Researcher: The target is riboflavin kinase from Candidatus Magasanikbacteria: MLGGKIIRGDGIGRTLGFPTANIDISPDKVHFDAGVYAARATLFGNVYKAALVIMKQPLKVEAHLLDYSGDDIYGQEIHFEPVQRVSTLERYDTMEELKRKIEKDILLVRVVFKDHIENADRDDHPM

The starting nanobody, numbered sequentially: QVQLQESGGGLVQAGGSLRLSCAAAGRLSGISAMGWFRQAPGKEREFVGTMSLKLGSTYYADSVKGRFIISRDNAKNTVYLQMNSLKPEDTAVYYCAALDLYGFSFGFFPYWGQGTQVTVSS

Computed backbone of the complex, before any changes:
């Protein structure tokens, strides 16, 4: 589990349709390899599905909260439970390639949570 | 290190045009694209558009599509932003950026110019 205060980033995720929270966290508190993770995010006591991105050397941690439509969250504390690493970080030549990679990674994150939900949802049938 | 210098800002009437230039000096190793951002007073810096250094393809924010055109002069290592059909809401400080398109962000080495003011009067 990792977390910290939400700070402002460069804004590119928002421009591409994927707003991101940038996380102020010390390197010694990040015990996960670089990559894109499906994660559970806790914010205001609520749990959200997230695409969590960990970059190393230097450290950069950011997340996109799936299906979050609430208010501005800068300065708030957020915590993540990574569930599964779904992808590696790659460099791209064009913005369209970067956007397609982000779209693919978000779909991979949704698959992780759909598989967890489908296993639990066998009991979610209305009785 | 990459050093970026914007020029060409100024005051222009609504409906007018303006061309910004960004001269890049230094090493572009690890840089995928050059682009433009802008920041109006009291607002966050927002993306305007980019051009791939390798492929020359462009990508624009919806708010400027069809009005703004990014081009470059490879011999002079310079990227341009042609701004047409300008509106008062285009008023902002415009920043040139050298970008590393990596992960969900501009990677580890976004380089920013100092900015040039564009003011569009009614």
């Amino acid at each position: 589990m990792l977390g910290g205060k939400i700070i402002r980033g460069d804004g590119i995720g928002r421009t591409l349709g994927f707003p991101t929270a940038n996380i102020d966290i010390s390197p010694d508190k990040v015990h996960f390899d670089a990559g894109v993770y499906a994660a559970r995010a806790t914010l205001f006591g609520n749990v959200y599905k997230a695409a969590l991105v960990i970059m190393k050397q230097p450290l950069k941690v950011e997340a996109h909260l799936l299906d979050y439509s609430g208010d501005d969250i800068y300065g708030q504390e957020i915590h993540f439970e990574p569930v599964q690493r779904v992808s590696t970080l790659e460099r791209y030549d064009t913005m369209e390639e970067l956007k397609r990679k982000i779209e693919k990674d978000i779909l991979l994150v949704r698959v992780v949570f759909k598989d967890h939900i489908e296993n639990a949802d066998r009991d979610d049938h209305p009785m | 290190q990459v050093q970026l210098q914007e020029s060409g800002g100024g005051l222009v009437q609504a409906g007018g045009s303006l061309r910004l230039s960004c001269a890049a000096a230094g090493r572009l190793s690890g840089i995928s694209a050059m682009g433009w951002f802008r920041q109006a007073p009291g607002k966050e810096r927002e993306f305007v558009g980019t051009m791939s250094l390798k492929l020359g393809s462009t990508y624009y924010a919806d708010s400027v599509k069809g009005r703004f055109i990014i081009s470059r002069d490879n011999a002079k290592n310079t990227v341009y932003l042609q701004m047409n059909s300008l509106k008062p809401e285009d008023t902002a400080v415009y920043y040139c950026a050298a970008l590393d398109l990596y992960g969900f962000s501009f990677g580890f080495f976004p380089y920013w110019g100092q900015g040039t003011q564009v003011t569009v009067s009614s």

Modeller: All structures and binding outcomes here are computed predictions, not measurements.

Researcher: With binder tyrosine 102 to arginine, phenylalanine 106 to proline and phenylalanine 108 to alanine, all in CDR3, does the variant retain less affinity?

Modeller: No, it is predicted to hold more, and becomes the working design. Pro106 keeps target Ile12 and trades Met95 for Leu98, while binder Phe104 gains a backbone hydrogen bond to target Glu62. Proline's rigidity may settle the loop, offsetting Ala108's lost contacts and the like charges of Arg102 and target Arg91.

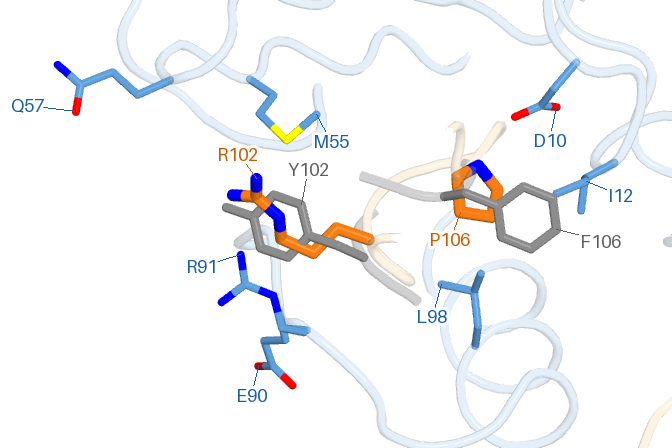
Tyrosine 102 to arginine and phenylalanine 106 to proline (old gray, new orange), with target Ile12, Arg91 and Leu98 (blue). Only one of the repeated predictions is pictured each time, with dashes for its possible hydrogen bonds; the text goes by what most predictions agree on, which may be fewer bonds.

Researcher: Do glycine 30 and serine 32 to aspartate, in CDR1, plus proline 106 to glycine, render the binder less effective?

Modeller: Yes, less effective in the prediction. Both aspartates form salt bridges with target Arg91, but binder Asp100 loses its own, and Asp32 sits near the target's similarly charged Asp93. Flexible Gly106 gives up proline's packing against target Ile12 and Leu98.

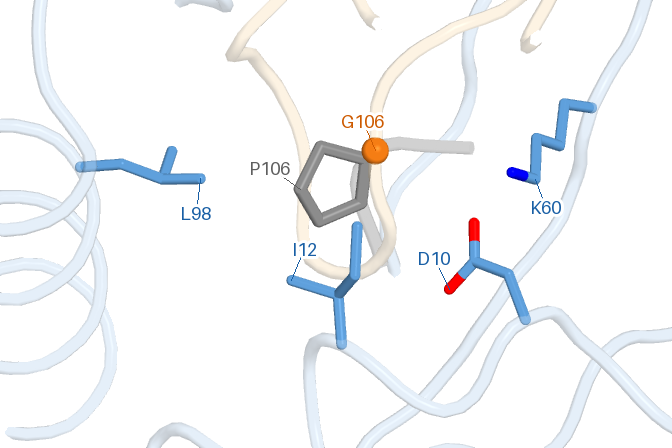
Proline 106 to glycine, with target Ile12 and Leu98.

Researcher: Would glycine 30 and serine 32 to aspartate, with aspartate 100 to glutamine, make the binder better?

Modeller: Probably, yes, so all three swaps are carried forward. Asp32 trades serine's hydrogen bond to the target's Tyr92 backbone for a salt bridge with Arg91, which neutral Gln100 now rests against. Asp30 keeps its backbone bond there. The previous variant shares these aspartates, so keeping Pro106, avoiding a third acid, or both may explain the difference.

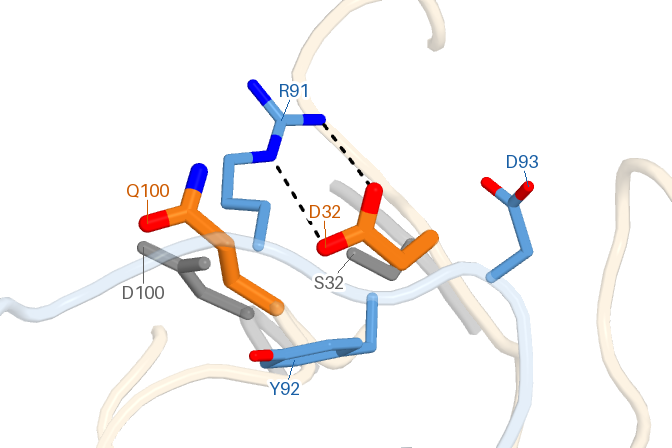
Serine 32 to aspartate and aspartate 100 to glutamine, with target Arg91 and Asp93.

Researcher: If it carried leucine 55 to arginine in CDR2 and proline 110 to alanine in CDR3, would binding strengthen?

Modeller: Yes, it is expected to, and this becomes the working design. Arg55 keeps leucine's contacts with target Asp93 and Thr94 and adds a salt bridge to Asp93. Position 110 has no lasting target contact either way, though it could affect loop shape.

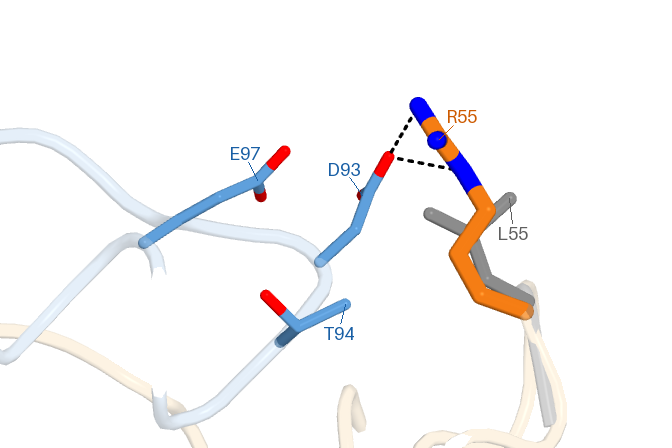
Leucine 55 to arginine, with target Asp93 and Thr94.

Researcher: Are arginine 55 to threonine, arginine 102 to leucine and glycine 107 to serine favourable together?

Modeller: No, they are predicted to be unfavourable. Leu102 adds contacts with target Leu89 and Glu90, and Ser107 hydrogen-bonds to target Asp10. But short Thr55 hardly reaches target Asp93, and the lost salt bridge may outweigh those contacts.

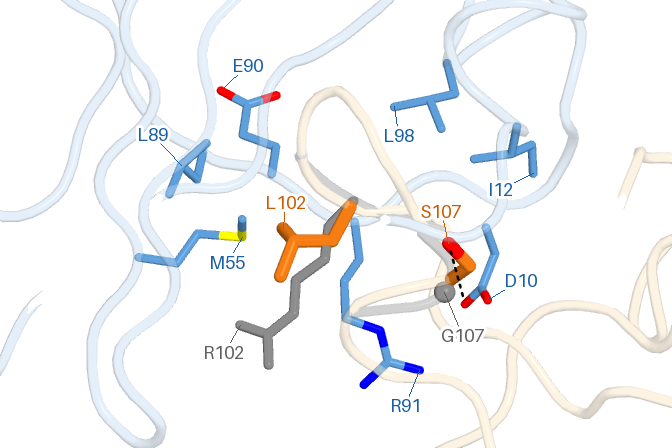
Arginine 102 to leucine and glycine 107 to serine, with target Asp10, Leu89 and Glu90.

Researcher: With tyrosine 59 to phenylalanine, leucine 99 to asparagine and proline 106 to isoleucine, is less affinity retained?

Modeller: Yes, far less, by prediction. Without its hydroxyl, CDR2's Phe59 loses target Glu96. Ile106 loses target Leu98, and Asn99 no longer brushes target Ile12. Binder Phe104's backbone bond to target Glu62 also goes, suggesting a disturbed CDR3.

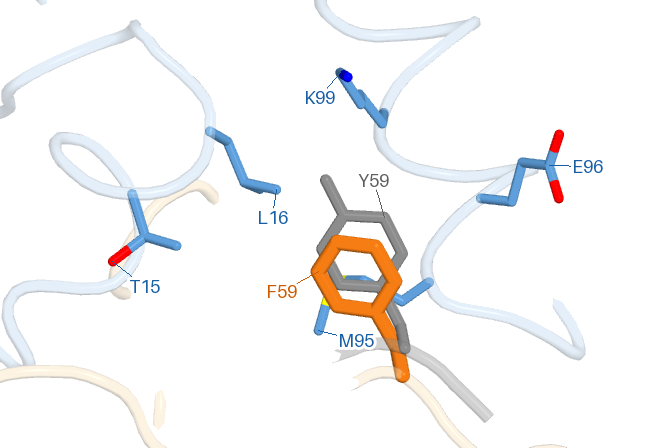
Tyrosine 59 to phenylalanine, with target Leu16, Met95 and Glu96.

Researcher: Do aspartate 30 to serine, leucine 101 to aspartate and arginine 102 to valine make it less effective?

Modeller: Yes, far less in the model, which finds no reliable binding arrangement. Leu101 normally lies against target Tyr92, Thr94 and Met95. A charge on that largely nonpolar patch is plausibly costly, though the other swaps may contribute.

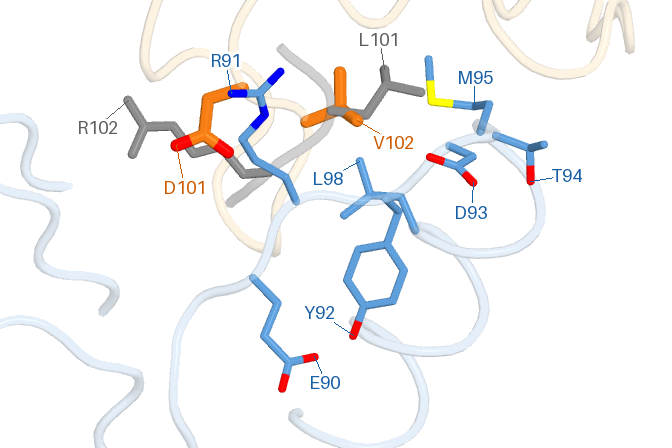
Leucine 101 to aspartate and arginine 102 to valine, overlaid on the earlier pose with target Arg91, Tyr92 and Met95.

Researcher: Would serine 52 to threonine and glycine 103 to serine improve it?

Modeller: Probably not; it looks far worse. In CDR2, Thr52 keeps the hydrogen bond to the target's Asp93 backbone but loses Thr94. Ser103 gains a bond to target Glu62. These contacts hardly explain the drop; perhaps the loop needs glycine's small size or backbone freedom.

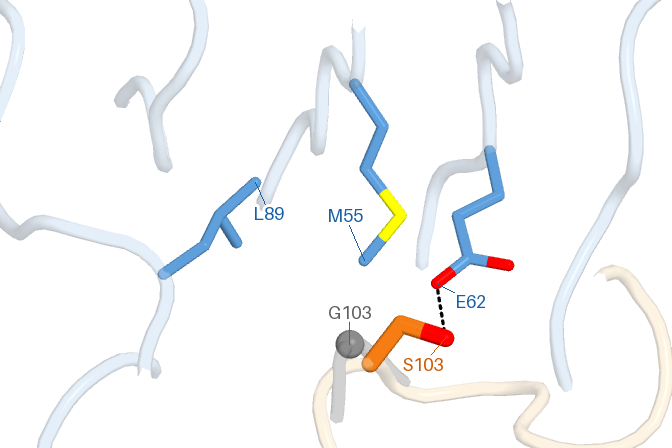
Glycine 103 to serine, with target Met55, Glu62 and Leu89.

Researcher: With serine 29 to leucine, leucine 101 to phenylalanine and serine 105 to arginine, would binding get stronger?

Modeller: No, it is predicted to weaken. Leu29 makes no lasting contact, while Phe101 additionally reaches target Asp93 and Leu98. Arg105 gains a salt bridge with target Glu62, but loses serine's hydrogen bond to target Asp10 and approaches the positive Lys60, which may cancel the benefit.

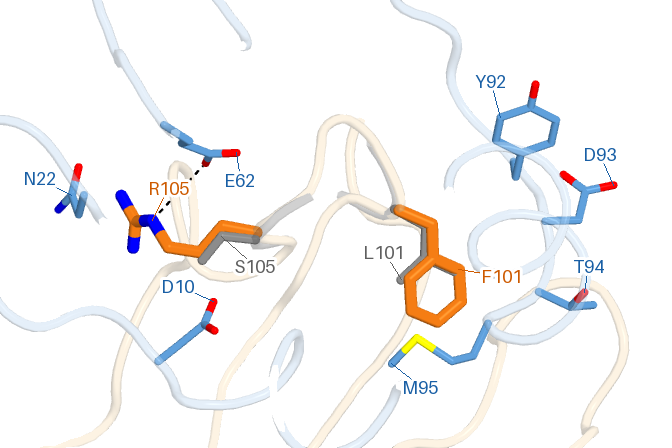
Leucine 101 to phenylalanine and serine 105 to arginine, with target Asp10, Glu62 and Tyr92.

Researcher: Is arginine 55 to tyrosine, with arginine 102 to histidine and phenylalanine 104 to asparagine, a favourable change?

Modeller: No, the prediction is strongly unfavourable. Phe104 fills a mostly hydrophobic target pocket of Val36, Ala51, Val53, His64, Ile102, Asp105 and Ile106. Small, polar Asn104 reaches only Val53 and Ile102, probably leaving it underfilled. Tyr55 also loses the salt bridge, while His102 adds target Glu90.

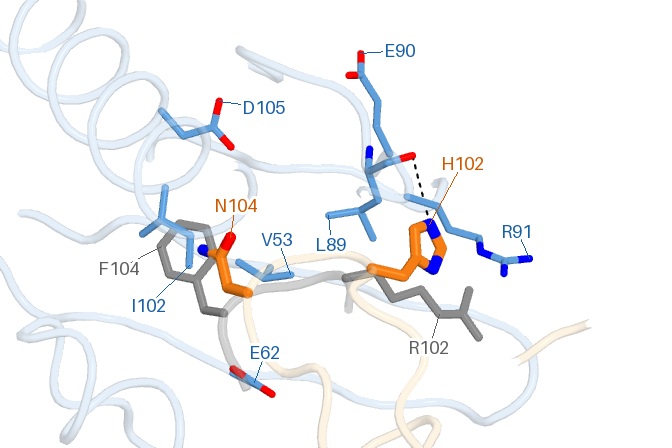
Phenylalanine 104 to asparagine and arginine 102 to histidine, with target Val53, Glu90 and Ile102.

Researcher: Does a variant with serine 57 to tyrosine, phenylalanine 104 to tyrosine and proline 106 to valine retain less affinity?

Modeller: Yes, its predicted affinity is far lower. Tyr104 hydrogen-bonds to target Asp105 but loses Val36, Ala51, His64 and Ile106. Val106 loses target Leu98. Tyr57 meets target Thr94, but binder Ser52 and Arg55 lose contacts nearby, suggesting crowding in CDR2.

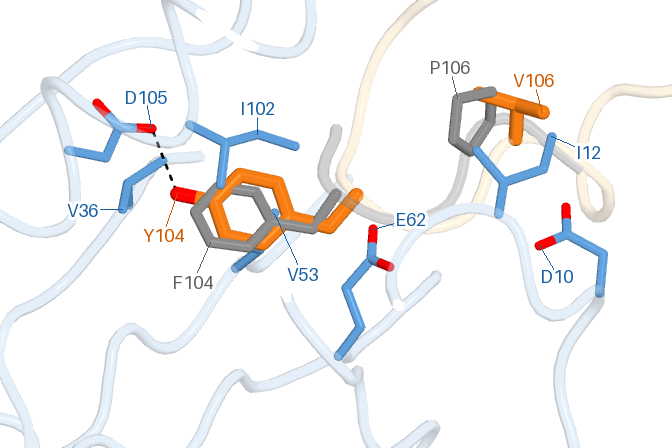
Phenylalanine 104 to tyrosine and proline 106 to valine, with target Ile12, Val36 and Asp105.

Researcher: Do leucine 101 to tryptophan, phenylalanine 104 to histidine and serine 105 to tyrosine render it less effective?

Modeller: Yes, much less, and no dependable complex is predicted. Bulky rings at 101 and 105 may not fit, and histidine is rather polar for the pocket, but their effects cannot be separated.

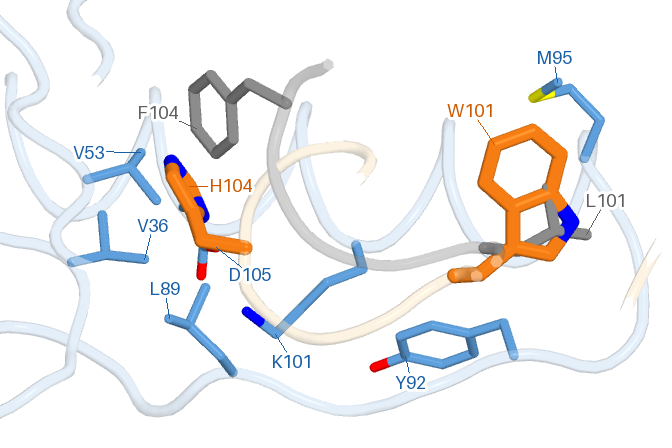
Phenylalanine 104 to histidine and leucine 101 to tryptophan, overlaid on the earlier pose with target Val36, Val53 and Tyr92.

Researcher: Would aspartate 32 to tryptophan, phenylalanine 104 to glutamine and serine 105 to lysine make it better?

Modeller: Probably not; it looks far worse, again without a trustworthy pose. The swaps remove the acid paired with target Arg91, the pocket's ring and the hydroxyl bonded to target Asp10. Any of these could matter.

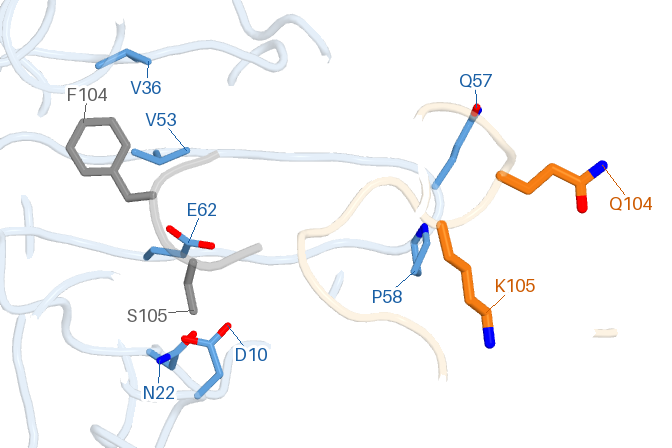
Phenylalanine 104 to glutamine and serine 105 to lysine, overlaid on the earlier pose with target Asp10, Val53 and Glu62.

Researcher: If it carried aspartate 32 to asparagine, threonine 50 to phenylalanine and arginine 55 to serine, would binding strengthen?

Modeller: No, modelled binding weakens sharply. The salt bridges to target Arg91 and Asp93 both go. Asn32's hydrogen bond to the target's Tyr92 backbone and Phe50's added contact with target Ile12 apparently cannot compensate.

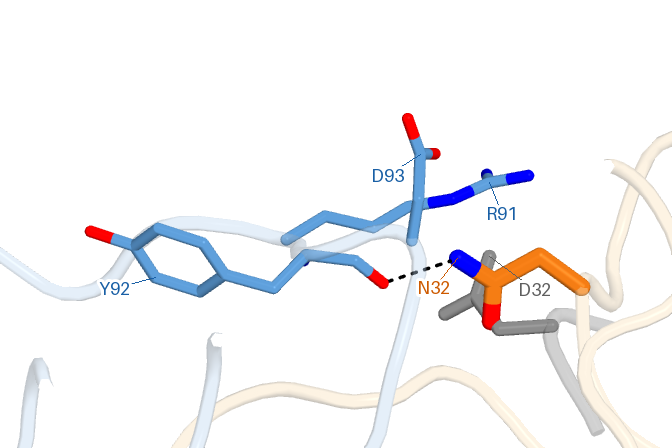
Aspartate 32 to asparagine, with target Arg91 and Tyr92.

Researcher: Are glutamine 100 to aspartate and proline 106 to methionine favourable?

Modeller: No, they are computed to be very unfavourable. Asp100 only grazes target Arg91, without regaining its old salt bridge, perhaps because binder Asp32 now supplies one. Met106 loses target Leu98, and binder Gly107 loses its backbone bond to target Asp10.

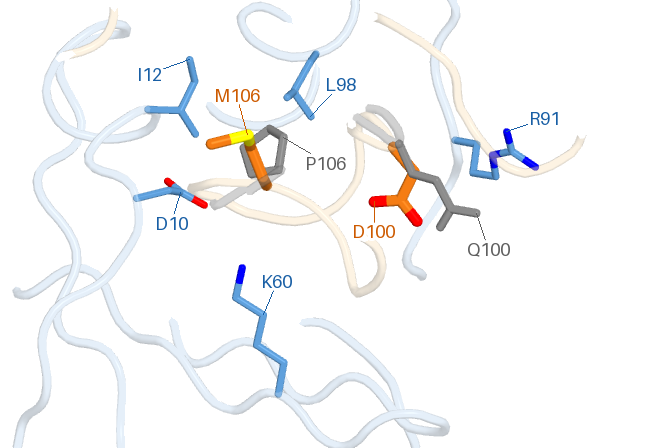
Proline 106 to methionine and glutamine 100 to aspartate, with target Asp10, Arg91 and Leu98.

Researcher: With glutamine 100 to asparagine and phenylalanine 104 to tyrosine, does it retain less affinity?

Modeller: Yes, less is predicted. Asn100 still touches target Arg91. Tyr104 again bonds to target Asp105 while losing Val36, Ala51 and Ile106, suggesting that its hydroxyl displaces the ring from the pocket's hydrophobic lining.

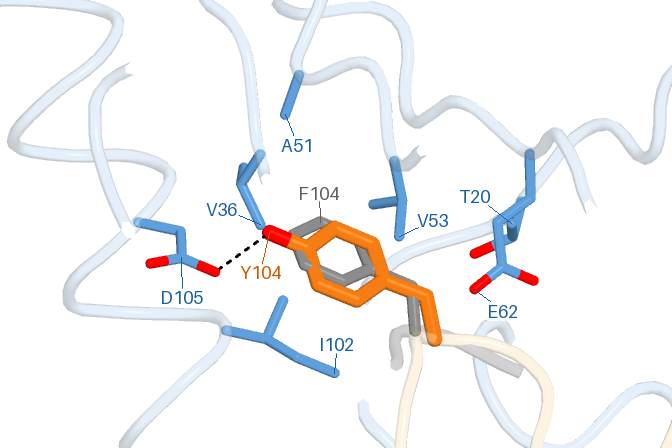
Phenylalanine 104 to tyrosine, with target Val36, Ala51 and Asp105.

Researcher: Do arginine 55 and leucine 101 to phenylalanine, plus arginine 102 to lysine, make it less effective?

Modeller: Yes, according to the model. Lys102 keeps target Arg91, but Phe55 cannot form the salt bridge with target Asp93. As before, Phe101 widens its contacts while binder Thr50 loses target Met95, so the larger ring may displace its neighbours.

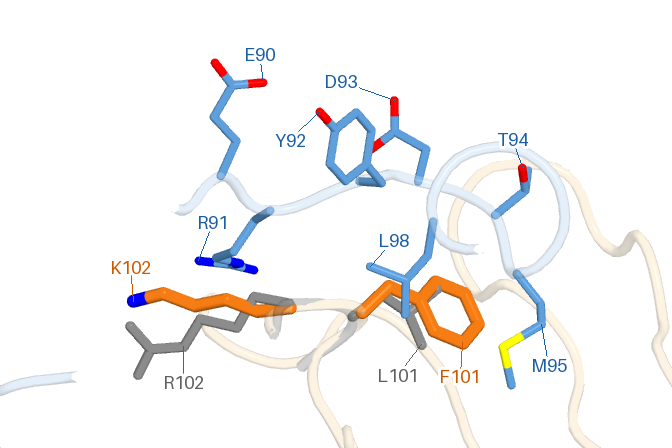
Leucine 101 to phenylalanine and arginine 102 to lysine, with target Arg91, Tyr92 and Met95.

Researcher: Would aspartate 32 and phenylalanine 109 to threonine improve it?

Modeller: Probably not; it looks worse. Thr32 trades its salt bridge for a bond to the target's Tyr92 backbone, although binder Asp30 now pairs with target Arg91. In CDR3, smaller Thr109 keeps target Pro58 but loses Met55 and Lys60, a plausible cost.

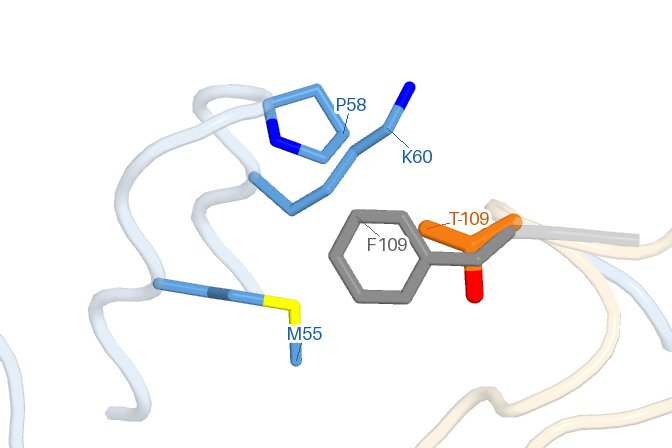
Phenylalanine 109 to threonine, with target Met55, Pro58 and Lys60.

Researcher: Which design is best overall?

Modeller: The working design, predicted to bind far better than the start. It carries Asp30, Asp32, Arg55, Gln100, Arg102, Pro106, Ala108 and Ala110: QVQLQESGGGLVQAGGSLRLSCAAAGRLSDIDAMGWFRQAPGKEREFVGTMSLKRGSTYYADSVKGRFIISRDNAKNTVYLQMNSLKPEDTAVYYCAALQLRGFSPGAFAYWGQGTQVTVSS

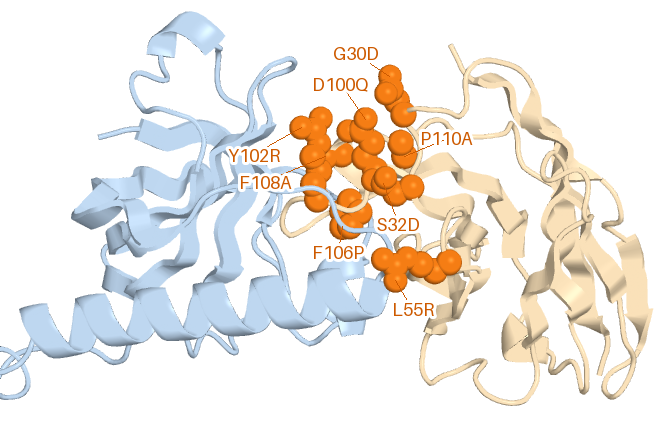
The final complex, target pale blue and binder pale orange, with changed side chains as orange spheres.

Researcher: What does this target want from a binder?

Modeller: The swaps come in groups, so individual preferences are inferences. The predictions favor binder Phe104 in the hydrophobic pocket, Leu101 against target Tyr92 and Met95, and Pro106 against target Ile12 and Leu98, with small Gly103 and Ser105 between them. They favor complementary charges, binder Asp32 for target Arg91 and binder Arg55 for target Asp93, with neutral Gln100 alongside. Binder Tyr59 and Phe109 add aromatic packing, and framework Glu44 pairs with target Arg8 and Arg14.

They disfavor polar groups at binder position 104, charge or extra bulk at 101, large side chains at 105, replacing Pro106, and giving up the salt bridges at 32 and 55.